# Design review: a minibinder against RsfS

The target is ribosomal silencing factor RsfS from Eubacteriales.

Target sequence: MEIKEKLEIIQNAIEAKKGFDIDTIFIGEKSSIADYFVICSANNKSQAESIMDEVDEKLAVQGILPRRVEGKVTSNWIIMDYEDIIVHIFLSDDREYYNLERLWKNLEIESEE

Starting binder sequence: MSKERFERIKKLLKELVEEDFKVRFGLPDMATKTYKALHENAKTDKQLDDIYQQYLVNVRKFDPERAEEVKRKVEAQ

Predicted complex (target, then binder):
């Protein structure tokens, strides 16, 4: 499956469960972690788990399983590792402590110049 | 700052991220990997400082005294 198709499935799953502030960031030029981060916010732990479950389900019907899922127990920061795509689901309050999208985008802007 | 000091601080911060996020605070492995990659990819003083200050915000949330210790270690470079 093309990476753009996987990204679309993930984004739609997040939206279906009312995830917000969805950021998709290309990191593959500067890091071997993955090609993309998809970062979103949830209002509470129940919603974060609902987003995780929907992403998991929608990709599973395509035969795509995560390599690893972290943070399920606490649900403050859930990470779904699909190898070329890493999905980050944050409680909105915790997202600002990490600021991944801002930090990474600032690196990319400087590099492109 | 000098190129030598920049690289010393960058190396130190990557080591401290692993110690703090992984060992001390038990955060997800991806948190450590992401912050190490951020520090690795910093090319300017502004980029490195931006990532460092955000890292301090995280450390201070868990352990304010550790955050001050990290500051002292960085300043000593």
């Amino acid at each position: 499956m093309e990476i753009k198709e996987k990204l679309e499935i993930i984004q739609n799953a997040i939206e279906a469960k009312k995830g917000f502030d969805i950021d998709t960031i290309f990191i593959g030029e500067k890091s071997s972690i993955a090609d993309y981060f998809v970062i979103c916010s949830a209002n509470n732990k129940s919603q974060a788990e609902s987003i995780m479950d929907e992403v998991d389900e929608k990709l599973a019907v395509q035969g795509i399983l995560p390599r690893r899922v972290e943070g399920k127990v606490t649900s403050n920061w859930i990470i779904m590792d699909y190898e070329d795509i890493i999905v980050h689901i944050f409680l909105s309050d915790d997202r600002e402590y990490y600021n991944l999208e801002r930090l990474w985008k600032n690196l990319e802007i400087e590099s492109e110049e | 700052m000098s190129k030598e000091r920049f690289e010393r601080i960058k190396k130190l911060l990557k080591e401290l991220v692993e110690e703090d996020f992984k060992v001390r605070f038990g955060l997800p492995d991806m948190a450590t990997k992401t912050y190490k990659a951020l520090h690795e990819n910093a090319k300017t003083d502004k980029q490195l400082d931006d990532i460092y200050q955000q890292y301090l915000v995280n450390v201070r949330k868990f352990d304010p005294e550790r955050a001050e210790e990290v500051k002292r270690k960085v300043e000593a470079q």

All structures are predicted, and each effect comes from comparing modelled interfaces rather than from measurement.

## Step 1

Changing binder Leu27 to Lys, Pro28 to Gln and Ala31 to Glu is computed to be unfavorable against the starting design, which remains the reference. There, loop residue Pro28 rests on target Glu70 and Ile79, Leu27 grazes target Tyr98, and Ala31 in helix 2 meets target Trp77. The variant cannot be placed reliably; polar side chains may suit this largely hydrophobic patch poorly.

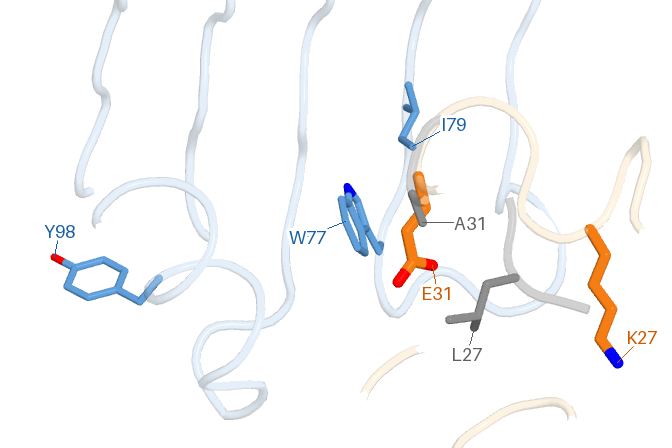
Ala31 to Glu and Leu27 to Lys (old side chains gray, new orange) beside target Trp77, Ile79 and Tyr98 (blue). The close-ups each come from a single predicted structure, whose polar contacts are dashed; the text follows the consensus of the predictions, so the two can differ.

## Step 2

Asp29 to Ala, Ala42 to Val and Asn58 to Phe are together computed to be neutral and are not kept. Position 29 loses its salt bridge to target Arg68, while loop position 42 still only brushes target Leu107. In helix 3, Phe58 lies against target Tyr97 and Tyr98 without asparagine's hydrogen bond. Packing gained elsewhere may offset these losses.

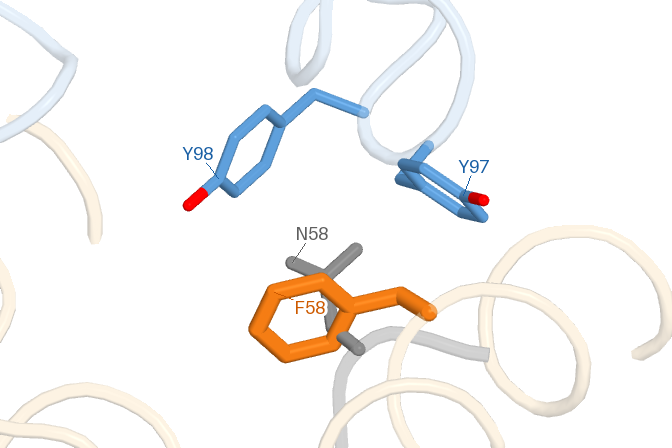
Asn58 to Phe beside target Tyr97 and Tyr98.

## Step 3

Combining Thr34 to Ser, Asn58 to Val and Lys61 to Gly is computed to be strongly unfavorable. In the reference, Thr34 contacts target Phe37 and Leu100, Asn58 hydrogen-bonds to target Tyr97, and Lys61 pairs with target Asp94. Without a dependable model of the variant, the cause stays unclear.

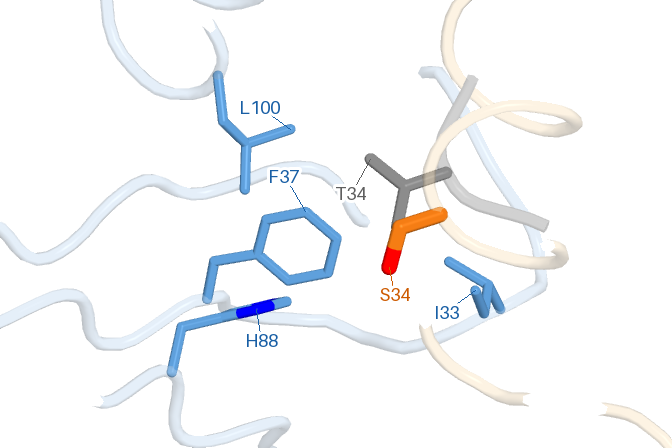
Thr34 to Ser near target Phe37 and Leu100.

## Step 4

Asn58 to Ile with Lys61 to Gly is computed to be favorable and becomes the reference. Ile58 keeps the packing against target Tyr97 and Tyr98, with a backbone hydrogen bond to the former, while Gly61 gives up the salt bridge to target Asp94. A hydrophobic side chain on these rings may outweigh that loss, though neither substitution is tested alone.

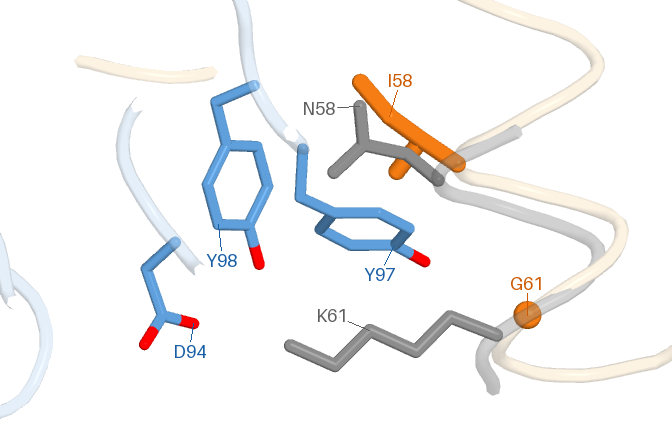
Asn58 to Ile and Lys61 to Gly with target Asp94, Tyr97 and Tyr98.

## Step 5

For Gln47 to Phe with Phe62 to Tyr, both in helix 3, the computed effect is strongly unfavorable. Beforehand, Gln47 leans on target Leu107 and Phe62 skims target Tyr97 and Tyr98. The variant's placement is uncertain, and such modest contacts do not explain the drop.

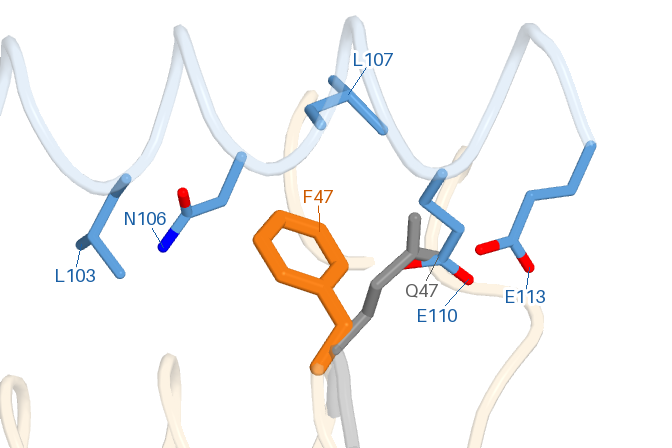
Gln47 to Phe near target Leu107 and Glu110.

## Step 6

Asp29 to Glu plus Met30 to Gln is computed to be strongly unfavorable. No convincing complex emerges. Met30 normally nestles among target Ile33, Ile79 and Ile86, where a polar amide would probably be costly to bury. Lengthening Asp29, already close to acidic target Glu70, may also contribute.

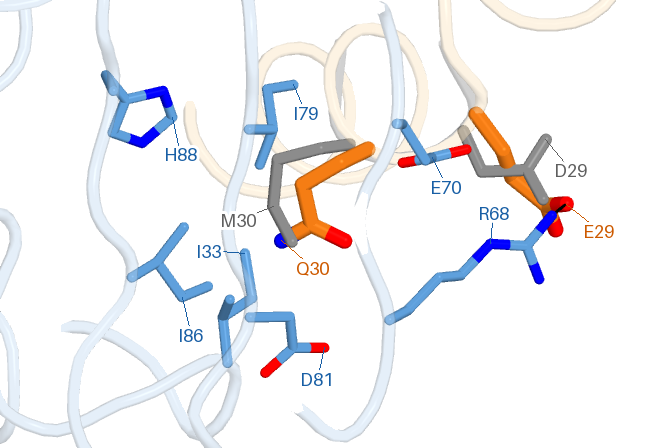
Met30 to Gln and Asp29 to Glu among target Ile33, Arg68, Glu70, Ile79 and Ile86.

## Step 7

In helix 2, Thr34 to Ser, Tyr35 to His and Ala37 to Asp are computed to be favorable, and all three carry forward. Asp37 retains alanine's contact with target Trp104, reaches target Ile33 and hydrogen-bonds to target Ser31. Ser34 trades packing for a hydrogen bond to target Trp104. These gains may compensate for His35, which loses tyrosine's bond to the target Tyr98 backbone and most of its packing.

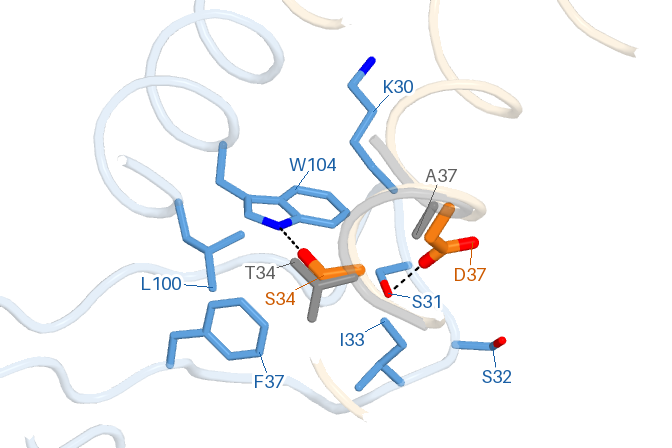
Ala37 to Asp and Thr34 to Ser near target Ser31, Ile33 and Trp104.

## Step 8

The set of Asp29 to Leu, Ala31 to Leu and His35 to Tyr is computed to be favorable, giving a new reference. Leu31 spans target Trp77 and Tyr98, where alanine meets only the tryptophan, and Tyr35 restores packing against target Leu103. Leu29 keeps its backbone bond to target Glu70, shedding both the like-charge pairing there and the salt bridge to target Arg68. Fuller hydrophobic coverage plausibly helps.

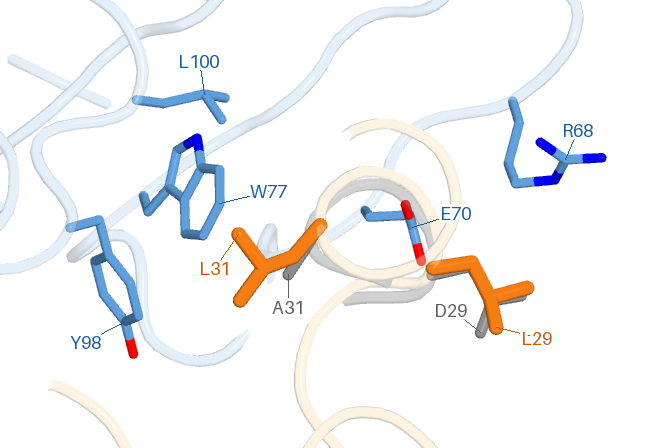
Asp29 to Leu and Ala31 to Leu with target Arg68, Glu70, Trp77 and Tyr98.

## Step 9

With Leu29 to Glu, Asp37 to Glu and Val57 to Lys, the computed result is unfavorable. Glu29 recovers the salt bridge to target Arg68 but brings negative charge back beside target Glu70. Glu37 hydrogen-bonds to target Ser32 but no longer to Ser31, and Lys57 largely loses valine's contact with target Tyr97. Any of these could be responsible.

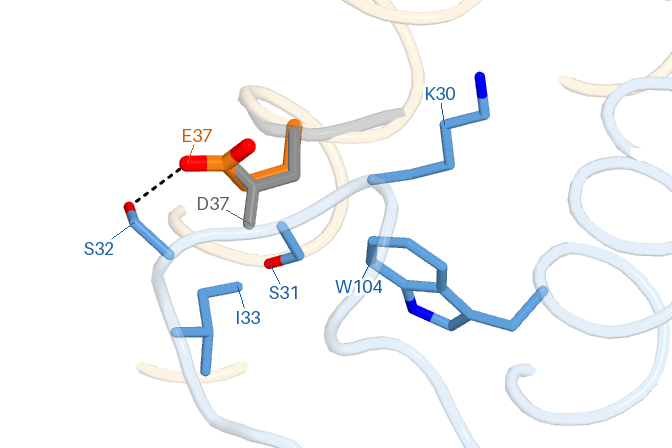
Asp37 to Glu beside target Ser31, Ser32 and Trp104.

## Step 10

Pairing Tyr35 to Gln with Lys46 to Glu is computed to be strongly unfavorable. The reference has Tyr35 against target Leu103 and Lys46 in a salt bridge with target Glu110. Ring loss and charge repulsion are both plausible causes, although the variant's position is too uncertain to confirm either.

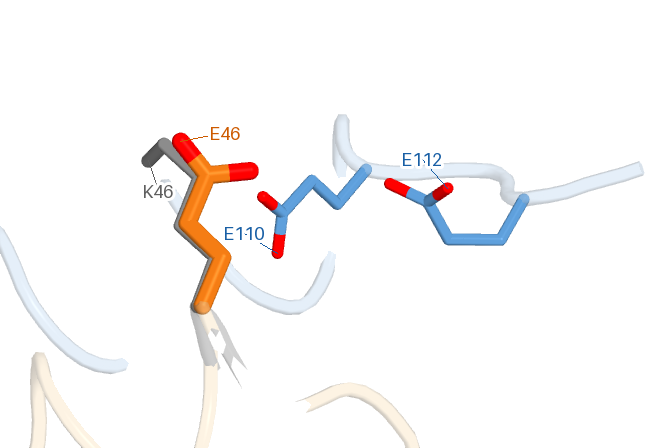
Lys46 to Glu, overlaid on the reference pose, near target Glu110 and Glu112.

## Step 11

Ser34 to Phe, Asn41 to Glu and Ile51 to Leu are jointly computed to be strongly unfavorable, leaving no trustworthy arrangement. Ser34 sits loosely among target Ile33, Phe37, Leu100 and Trp104, where a phenyl ring may not fit. Asn41's hydrogen bond to the target Lys30 backbone is also at risk, whereas Ile51 only grazes target Leu103.

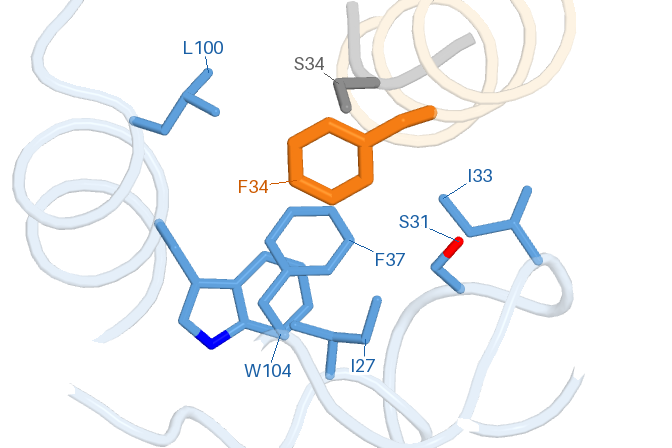
Ser34 to Phe among target Ile33, Phe37, Leu100 and Trp104.

## Step 12

Changing Leu31 to Ser and Leu38 to Met has a strongly unfavorable computed effect. The complex becomes uncertain. Serine is probably too small and polar to cover target Trp77 and Tyr98, and flexible methionine may not reproduce Leu38's fit against target Leu103, Trp104 and Leu107.

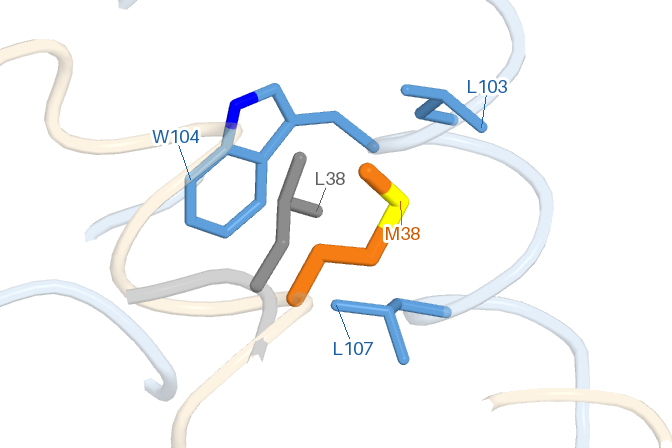
Leu38 to Met, overlaid on the reference pose, beside target Leu103, Trp104 and Leu107.

## Step 13

Asp37 to Met alongside Gln54 to Leu is computed to be strongly unfavorable. In the reference, Asp37 hydrogen-bonds to target Ser31 and Ser32, and Gln54 in helix 3 to target Asn99 and the backbone of Tyr97 and Tyr98. Nonpolar replacements cannot supply those bonds, which may be why no reliable complex results.

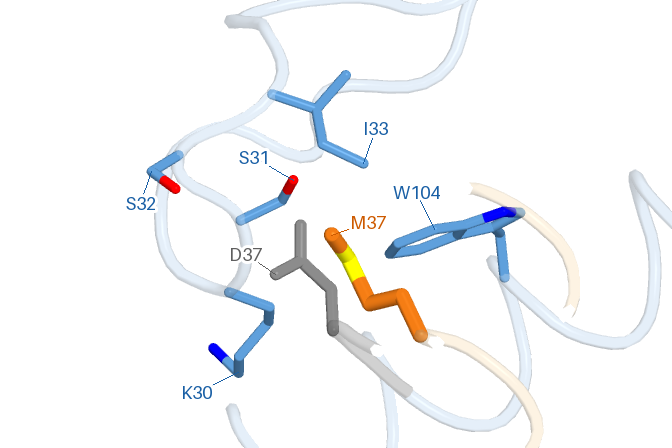
Asp37 to Met near target Ser31, Ser32 and Trp104.

## Step 14

The computed outcome of Asp37 to Gly, Gln47 to His and Gln54 to Val is strongly unfavorable. Placement is again doubtful. The same polar groups disappear from positions 37 and 54, now with smaller replacements, suggesting that lost bonds matter more than crowding. Gln47's hydrogen bond to target Glu110 may suffer too.

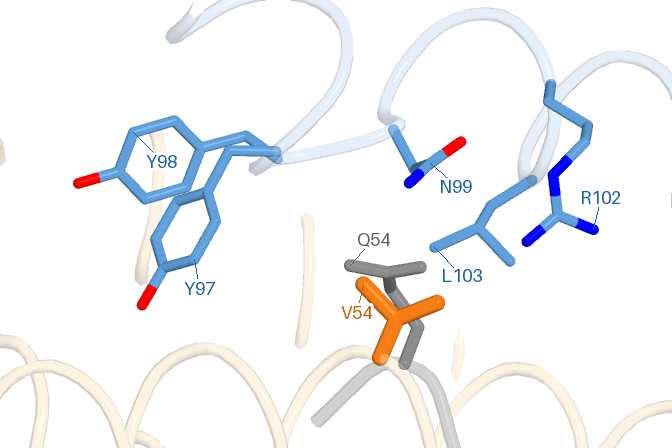
Gln54 to Val beside target Tyr97, Tyr98 and Asn99.

## Step 15

Lys33 to Glu with Ile51 to Trp is computed to be strongly unfavorable. Glu33 removes a positive charge near target Arg68 but loosens contact with target Ile33, and binder Asp37 loses its bond to target Ser32. Trp51 gains packing against target Leu103 and Leu107. These mixed changes do not account for so large a penalty.

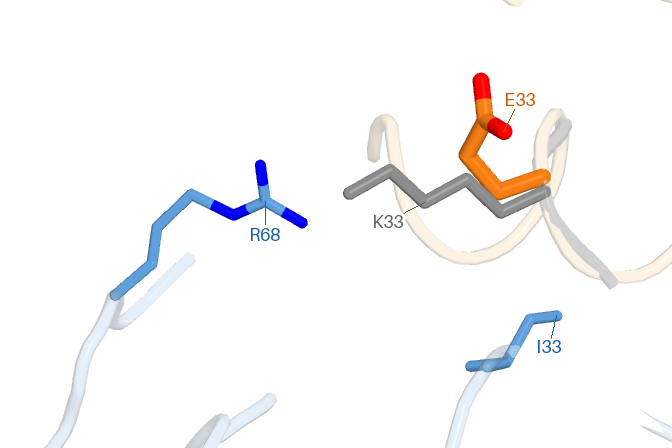
Lys33 to Glu near target Ile33 and Arg68.

## Step 16

Together, Leu29 to Pro, Leu31 to Phe and Gln47 to Arg are computed to be strongly unfavorable. Phe31 adds contact with target Leu100, and Arg47 forms a salt bridge with target Glu110. However, Pro29, which has no backbone NH, loses the bond to target Glu70, and binder Asp37 and Gln54 lose bonds to the target backbone. Those losses may outweigh the gains.

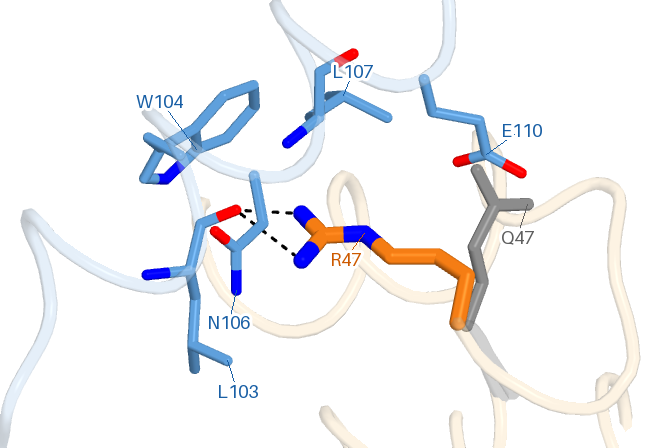
Gln47 to Arg near target Asn106, Leu107 and Glu110.

## Step 17

Lys46 to Arg with Ile58 to Val is computed to be neutral, so the reference stands. Val58 preserves the contacts with target Tyr97 and Tyr98. Arg46 finds no consistent partner, suggesting that lysine's salt bridge to target Glu110 is dispensable.

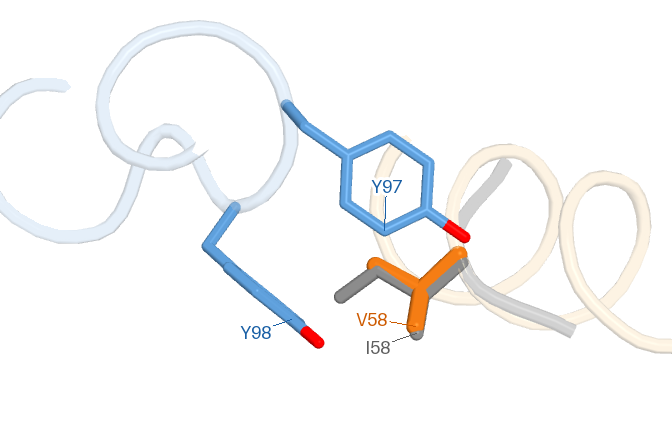
Ile58 to Val beside target Tyr97 and Tyr98.

## Final design and target preferences

The best design is the step 8 variant, whose predicted interface is confident and ranks far above the start. It carries Asp29 to Leu, Ala31 to Leu, Thr34 to Ser, Ala37 to Asp, Asn58 to Ile and Lys61 to Gly.

Final binder sequence: MSKERFERIKKLLKELVEEDFKVRFGLPLMLTKSYKDLHENAKTDKQLDDIYQQYLVIVRGFDPERAEEVKRKVEAQ

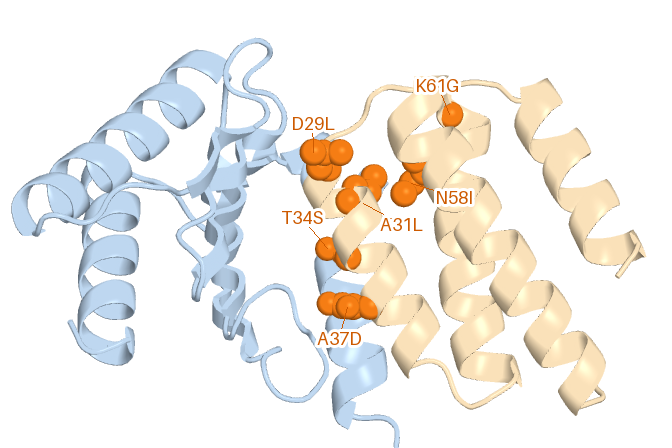
The final complex, with the target pale blue, the binder pale orange and substituted side chains as orange spheres.

Because every step combines substitutions, preferences at single positions are inferences. The predictions favor a hydrophobic face on binder helix 2: Met30 in the target's isoleucine cluster, Leu31 across target Trp77 and Tyr98, and Tyr35 and Leu38 against the target helix bearing Leu103. On helix 3, they favor branched nonpolar residues at 57 and 58 against target Tyr97, with either isoleucine or valine at 58.

They also favor specific hydrogen bonds: Asp37 to target Ser31 and Ser32, Gln54 to target Tyr97 through Asn99, and the binder backbone at 29 and 30 to target Glu70. Salt bridges from binder positions 29, 46 and 61 appear optional.

On the binder, the predictions argue against polar residues at 30 or 31, nonpolar replacements for Asp37 or Gln54, glutamate or proline at 29, a bulky ring at 34, and charge reversal at 33 or 46. Every variant replacing Gln47 also fares poorly, so glutamine is the safer choice there.